Tuning a minibinder against a RiboL-PSP-HEPN protein

The target is a RiboL-PSP-HEPN domain-containing protein from Hyphomicrobiales: MSFEIEQRFGELEKLVQSASAKDLDEKTASYLCKLGSVLICGNLERCVEHLVLEKVGNSSHPRVANFLKGYFKSGRNYDCENIQQLMFRFDTEWGRNFEAFVTGNERVKVEVASCYAVRNSVAHGGGQSLGPTRLKQFYDATFTLVAELEKMLR

The starting design is a minibinder of 67 residues: DDDDEARRRRIVRIFASALLRAIEEAEENDGDDREETKEFIREIGEDYIKDLDPAQAAMVYEVLAQL

Folding the sequences together gives this model.
Amino acid sequence: MSFEIEQRFGELEKLVQSASAKDLDEKTASYLCKLGSVLICGNLERCVEHLVLEKVGNSSHPRVANFLKGYFKSGRNYDCENIQQLMFRFDTEWGRNFEAFVTGNERVKVEVASCYAVRNSVAHGGGQSLGPTRLKQFYDATFTLVAELEKMLR
Amino acid sequence: DDDDEARRRRIVRIFASALLRAIEEAEENDGDDREETKEFIREIGEDYIKDLDPAQAAMVYEVLAQL
Repeated sequence: MSFEIEQRFGELEKLVQSASAKDLDEKTASYLCKLGSVLICGNLERCVEHLVLEKVGNSSHPRVANFLKGYFKSGRNYDCENIQQLMFRFDTEWGRNFEAFVTGNERVKVEVASCYAVRNSVAHGGGQSLGPTRLKQFYDATFTLVAELEKMLR
Repeated sequence: DDDDEARRRRIVRIFASALLRAIEEAEENDGDDREETKEFIREIGEDYIKDLDPAQAAMVYEVLAQL
């Protein structure tokens, strides 16, 4: 796994572990978990962008690279369905390999979708209850997803 | 005690760091809910400050000023 991706997940891990502190008051834990869901989704999006630009950007025209950067700023959910669609748009084999991963890893698909549901609830002023155990599950699922994407796009 | 105070300070720093990173993440995104996310960040940061001593509150205020 690349150094940049390892650093990003390392910083997130500190937050996830802090939210699990035993003497932490319930309000602070809730706020850390809500912020954590925003950051986990953002991390996933930045990692997907990084991997795609590393794979495609080195060999593409600068105008294509600029278009891709705009795509990644459009506020899309990067759940498994949308990542799969993106992979198919670049290469049928990438799409099929990612589809095979999702089929074999239903838990990852469900957890990432749940993370986005929480993030989107937070962004609209909603207050879905989120605990440190669920936050850790979101973290682990996005780590697995990014690791698989890196493997696929090497 | 001193160990409890050190732990509280570490948590406040982690919270302030999480707020800062969430602000930066919101600025990277041109989606429809960007401003709502920023307002949420402000609201939780301001509510969190209410329970902090002045030095810790100042740390969080510095982060919120970047909104």

The site is mostly helical. Target residues Y31, L32, L35, V38 and L39 form a hydrophobic stripe, with the charged D23 and K27 at one end and E45, R46, K73 and R119 toward the other. The binder meets it with two helices and their connecting loop. All structures and binding effects here are computed, not measured.

Each step mutates the parent, meaning the best design so far. Mutated positions always belong to the binder.

What does N to Q at position 29 do, where the loop asparagine only brushes target E45, K73, S74 and G75? Computed binding holds steady, and the parent stays. The longer amide merely grazes target E45, K73 and R119, so its extra reach seems to find no firm partner.

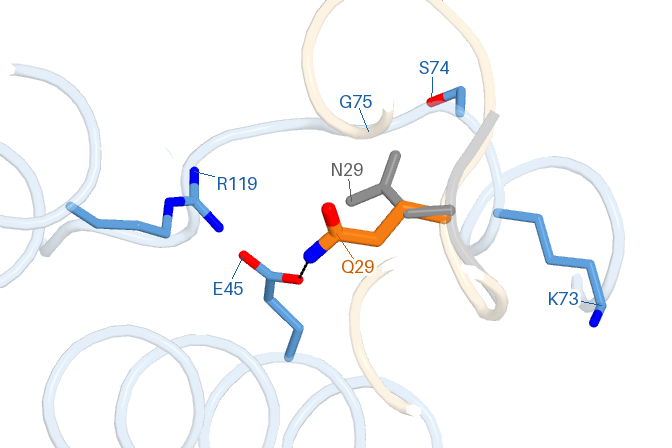
N to Q at position 29, with the old side chain gray, the new one orange, and target E45, K73, S74, G75 and R119 blue. Each close-up shows one of several predicted models, with close polar atoms joined by dashes; the text goes by what most predictions agree on, which may be fewer bonds.

How about A to V at position 22, which lightly touches target L35 and L39, with E to D at position 36, which skims target A123 and H124? The predicted effect is neutral, and neither is kept. Valine rests against target L35, V38 and L39, and aspartate against A123, so added contact need not mean a better design.

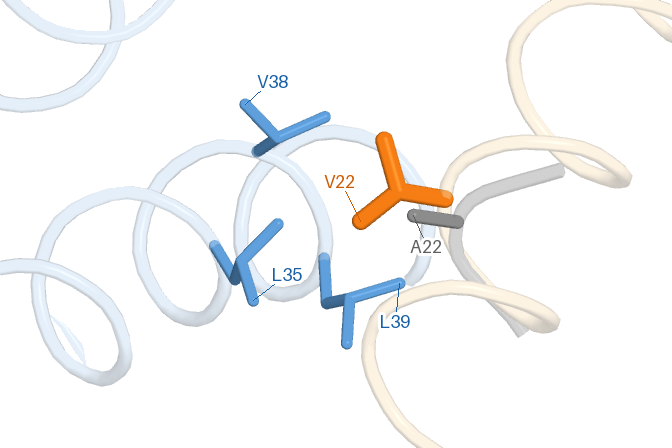
A to V at position 22, beside target L35, V38 and L39.

The next step combines A to S at position 18, E to Q at position 25 and D to S at position 47. The alanine touches target L35, while the acids form salt bridges with target R46 and K27, respectively. What follows? The design ranks level with the parent, which stays. Both bridges disappear and position 18 loosens, but the glutamine still meets target G42 and binder S47 makes a backbone hydrogen bond with target Y31. New contacts along the first helix may compensate.

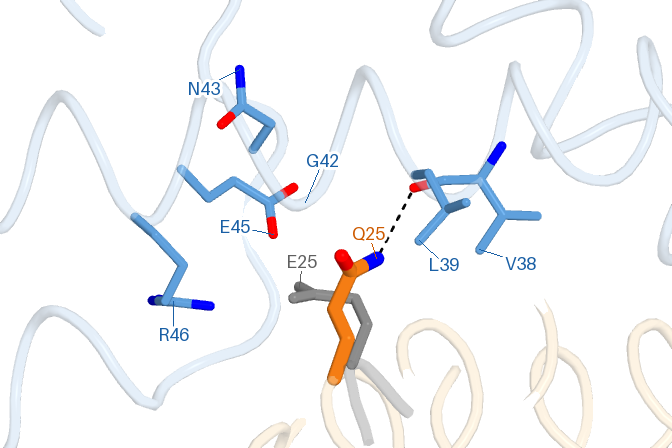
E to Q at position 25, near target G42, E45 and R46.

Does E to N at position 28 matter, given that the glutamate hardly reaches target R46 and K73? It is predicted to improve binding and enters the parent. The asparagine is just as loosely engaged, while binder F15 gains contact with target T28. These small differences do not explain the result.

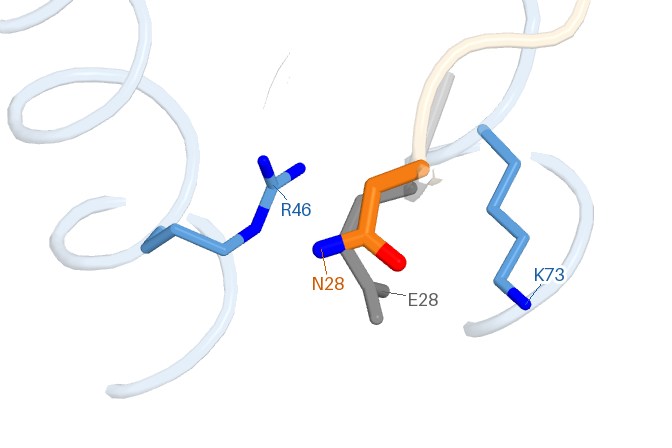
E to N at position 28, with target R46 and K73.

What comes of L to W at position 19, R to M at position 21 and N to D at position 28? The old residues lie against target L35, against L39, and loosely by R46 and K73, respectively. Computed binding goes down, and the set is dropped. Tryptophan and methionine keep the same partners, but binder A18 loses target L35. The bulky ring may crowd the stripe, or the restored acid may undo the previous gain.

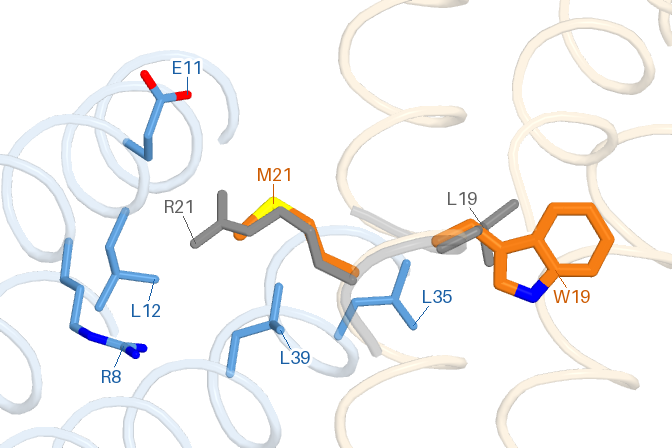
R to M at position 21 and L to W at position 19, near target E11, L35 and L39.

What does E to D at position 36 do alone, at the fringe of target A123 and H124? It is predicted to leave binding about the same and is not kept. The shorter acid settles against target A123, apparently a contact of little value.

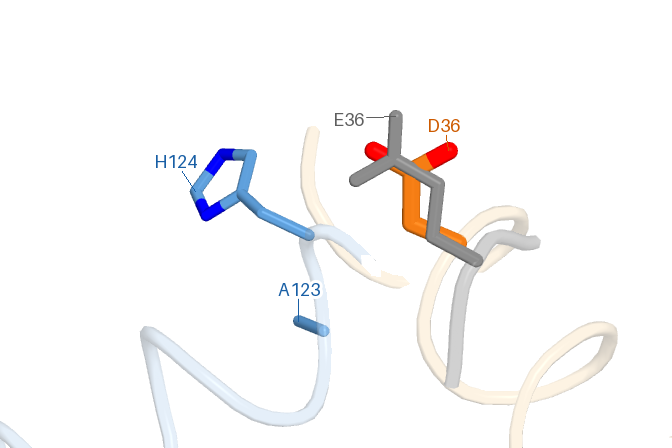
E to D at position 36, beside target A123 and H124.

Binder I14 touches target L15 and S18, and binder A18 and L19 both touch target L35. What happens with I to L at position 14, A to L at position 18 and L to D at position 19? The predicted effect is strongly negative, and the parent stands. The binder can no longer be placed reliably, so its new contacts are unknown. Burying a charge against target L35 is a plausible cause, though crowding by the new leucines could contribute.

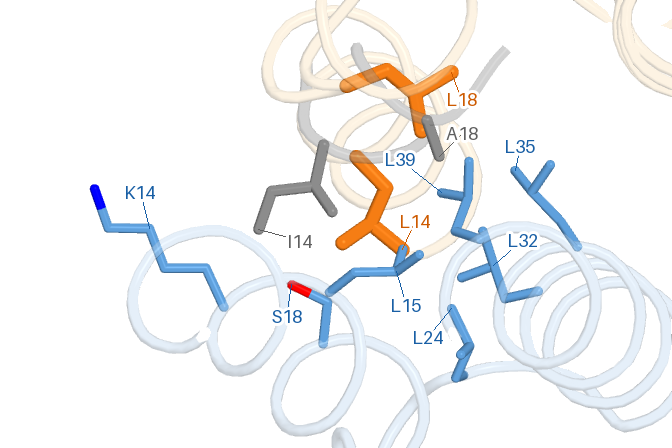
I to L at position 14 and A to L at position 18, with target L15, S18 and L35.

Consider R to M at position 21, which leans on target L39, with E to D at position 43, which has no consistent target partner. Where does the pair rank? About level with the parent, so neither is retained. Methionine keeps the contact with target L39, probably standing in for the nonpolar stem of arginine.

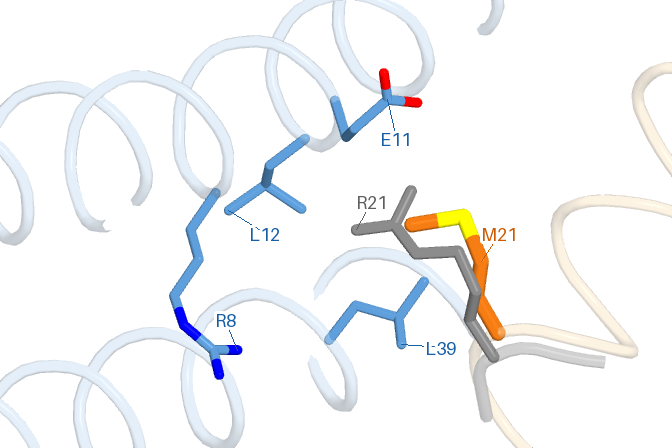
R to M at position 21, near target R8, E11, L12 and L39.

What about N to Y at position 29, D to E at position 33 and E to D at position 36? In the parent, position 29 skims target K73 and G75, position 33 rests on A123, and position 36 grazes A123 and H124. The trio is predicted to boost binding and is carried forward. Tyrosine lies against target R119 and hydrogen-bonds to it, while both acids touch the target only lightly. The tyrosine is a likely contributor, but its effect is not isolated.

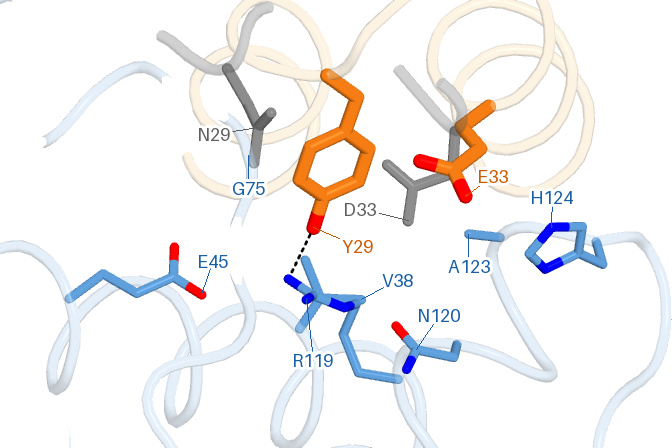
D to E at position 33 and N to Y at position 29, near target E45, R119 and A123.

Binder R21 meets target L39, binder F40 meets target K34 and V122, and binder D47 has a salt bridge to target K27 and a hydrogen bond to Y31. How do R to K at position 21, F to L at position 40 and D to E at position 47 fare? They rank lower and are discarded. The binder shifts, with lysine still on target L39 and leucine on V38, V122 and A123. Glutamate loses both polar links, perhaps because it is too long, although any of the three mutations could be responsible.

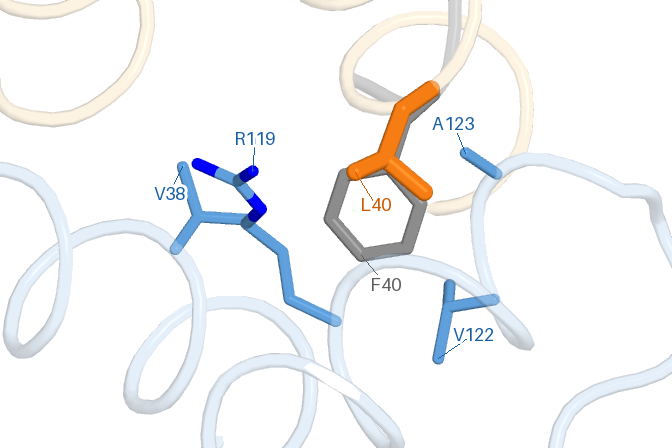
F to L at position 40, with the old binder overlaid on the new pose, near target V38, V122 and A123.

What results from R to Y at position 21, Y to Q at position 29 and E to K at position 33? The old residues respectively touch target L39, hydrogen-bond to R119 and brush A123. The combination is predicted to impair binding, so the parent stays. Position 21 keeps its partner, but glutamine loses the hydrogen bond. Lysine bonds to the backbone of target G75 while bringing its positive charge near R119. That repulsion and the loss of the loop tyrosine may both count.

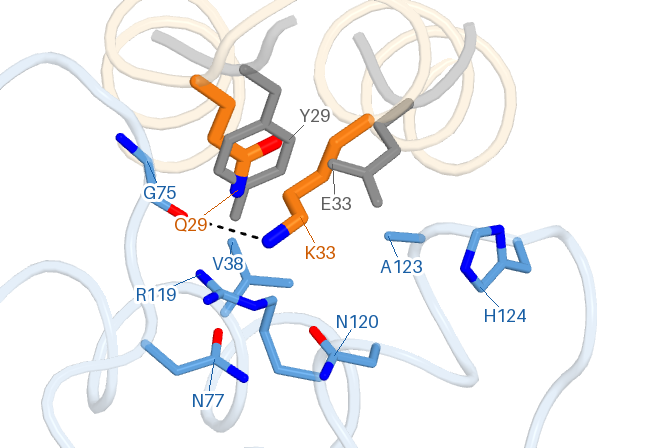
E to K at position 33 and Y to Q at position 29, near target G75, R119 and A123.

Binder E25 lies on target V38 and G42, close to E45 and salt-bridged to R46, while binder F40 still meets target K34 and V122. What do E to K at position 25 and F to H at position 40 bring? The predicted effect is negative, and both are dropped. Lysine puts a like charge beside target R46, and histidine moves to backbone hydrogen bonds with target V122, A123 and G125. These bonds may not repay the repulsion and the altered packing, in which binder I44 loses target L35.

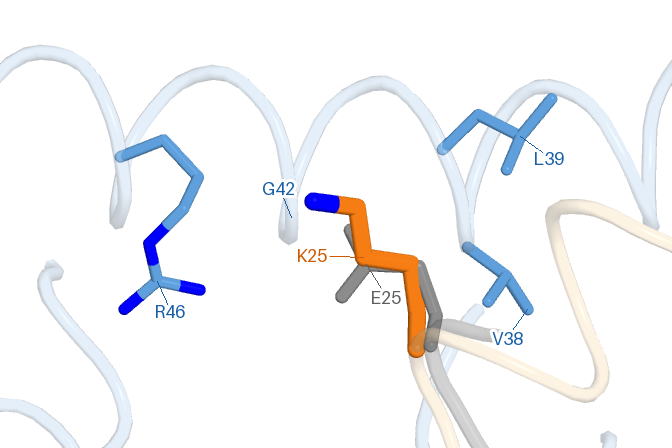
E to K at position 25, with target V38, L39, G42 and R46.

What if R to M at position 21, on target L39, accompanies E to D at position 25, shortening the acid between target E45 and R46? Computed binding goes up, and both join the parent. Methionine touches target E11 and L39, and aspartate rests on L39, giving up both the bridge to R46 and the closeness to E45. The binder shifts, and its R10 takes over from R7 in a salt bridge to target D23. Methionine brings no gain in earlier combinations, so the shorter acid or the pairing probably matters.

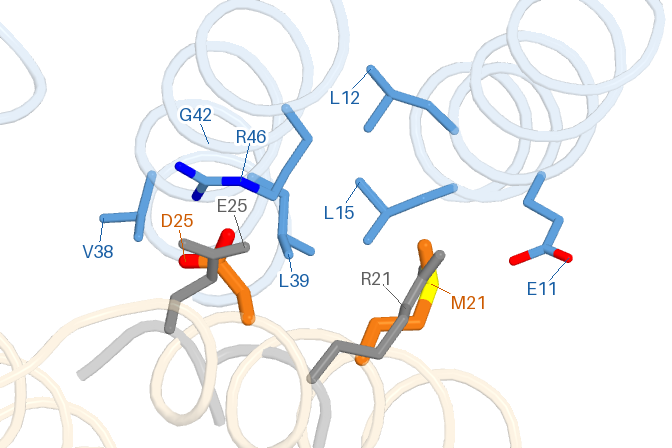
E to D at position 25 and R to M at position 21, near target E11, L39 and R46.

How does this parent take A to V at position 22, where alanine only skims target L35 and L39? Predicted binding is essentially unchanged, and alanine stays. Valine engages both leucines, but binder M21 loses target E11 and binder F40 loses target A123, suggesting an even trade.

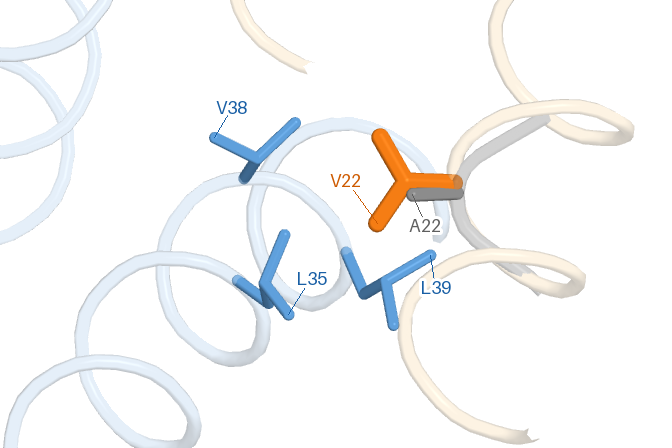
A to V at position 22, facing target L35, V38 and L39.

Binder F15 sits against target Y31 and L35. What does F to Y at position 15, adding just a hydroxyl, do? It is predicted to diminish binding and is not kept. Tyrosine retains both partners and adds target L32, but binder D47 loses its salt bridge and backbone hydrogen bond with target K27. A polar group probably fits poorly in this hydrophobic spot.

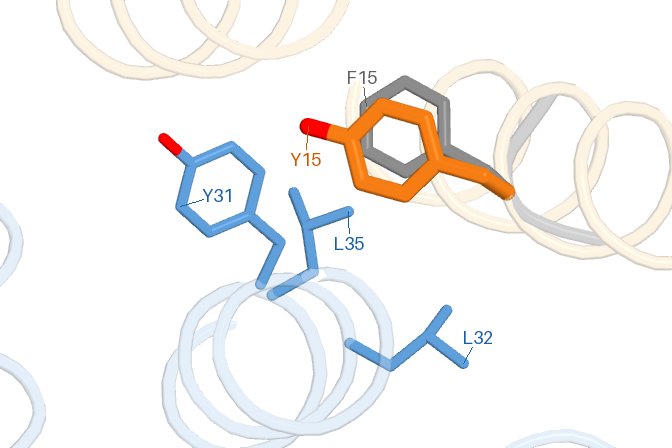
F to Y at position 15, against target Y31, L32 and L35.

And D to E at position 30, a loop residue that touches target K73 and shares a backbone-to-backbone hydrogen bond with it? The predicted effect is neutral, leaving the parent in place. Glutamate preserves both contacts, as might be expected when the main chain supplies the bond.

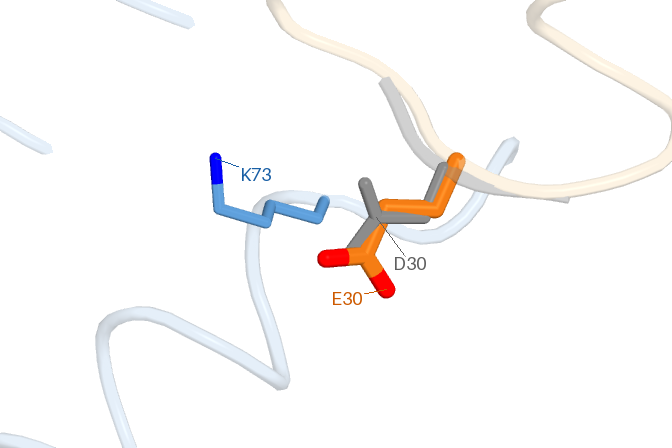
D to E at position 30, beside target K73.

Binder F40 now spans target K34, V38, V122 and A123. What does F to L at position 40 do alone? Computed binding scarcely moves, and phenylalanine stays. Leucine keeps only target V122, so a smaller hydrophobic group seems sufficient. This hints that the earlier setback involving this leucine owes more to its companion mutations, although the parent differs.

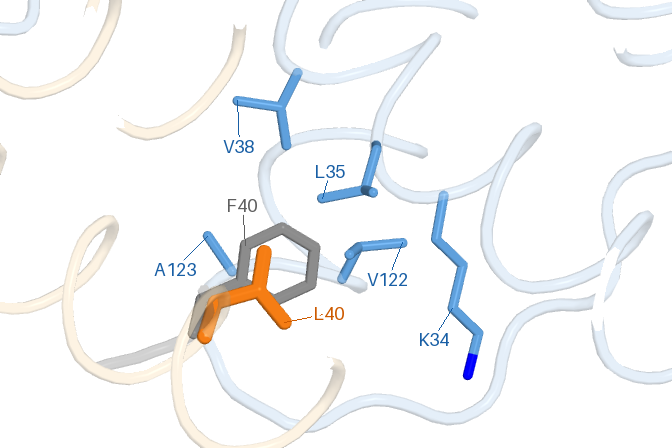
F to L at position 40, with target K34, V38, V122 and A123.

What follows from A to V at position 22, Y to F at position 29 and I to R at position 44? The alanine grazes target L35 and L39, the tyrosine now hydrogen-bonds to target E45, and the isoleucine covers target Y31 and L35. The design ranks far lower and is set aside. Valine meets both leucines, phenylalanine loses the hydrogen bond, and arginine keeps only target Y31. Binder D47 also loses its bridge to target K27. Valine alone is neutral, so suspicion falls on the charge beside the stripe, the missing hydroxyl, or both.

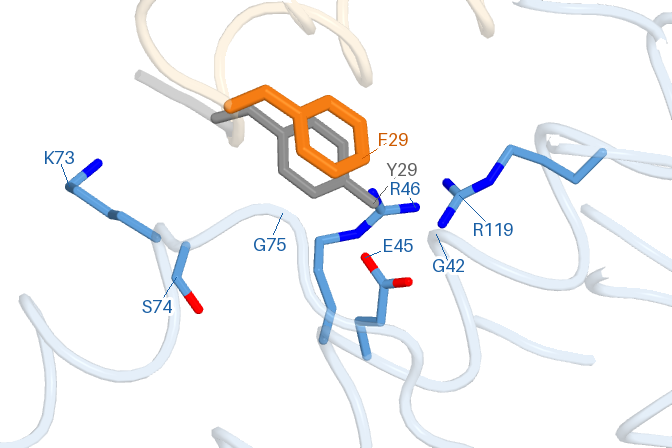
Y to F at position 29, near target E45, K73 and R119.

The best design overall is the last parent: DDDDEARRRRIVRIFASALLMAIEDAENYDGDEREDTKEFIREIGEDYIKDLDPAQAAMVYEVLAQL

It carries M21, D25, N28, Y29, E33 and D36. It ranks far higher than the start, and its interface is predicted with confidence.

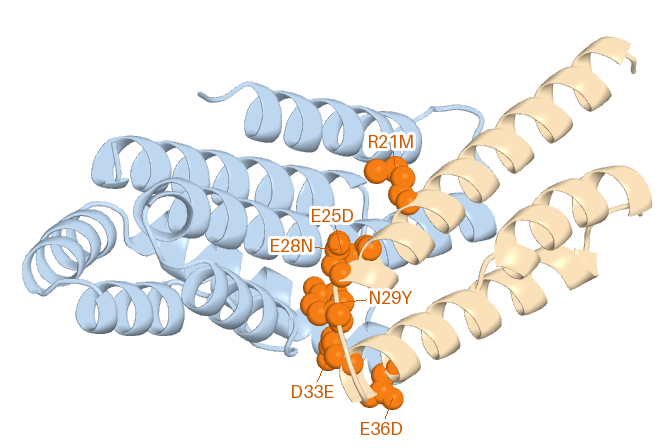
The final complex, with the target pale blue, the binder pale orange and side chains that differ from the start as orange spheres.

The predictions favor a hydrophobic binder face, with I11, I14, F15, L19 and I44 covering target L24, Y31, L32 and L35. Binder M21 extends it to target L39, and either phenylalanine or leucine at position 40 reaches target V122. Polar contacts border this face: binder R7 and R10 meet target D23, binder D47 and D51 meet target K27, and binder Y48 meets target T28.

The predicted gains come from mutations in and around the loop. The favored arrangement has a short acid at position 25 paired with methionine at 21, asparagine at 28, and a hydrogen-bonding tyrosine at 29, though only the asparagine is shown to help alone. Position 30 holds the backbone of target K73 with either acid, and extra bulk at 22 adds nothing evident. The predictions disfavor tyrosine at 15. Less certainly, because the mutations come in groups, they argue against charges at 19 and 44 on the hydrophobic stripe, and against lysines at 25 and 33 beside the target's arginines.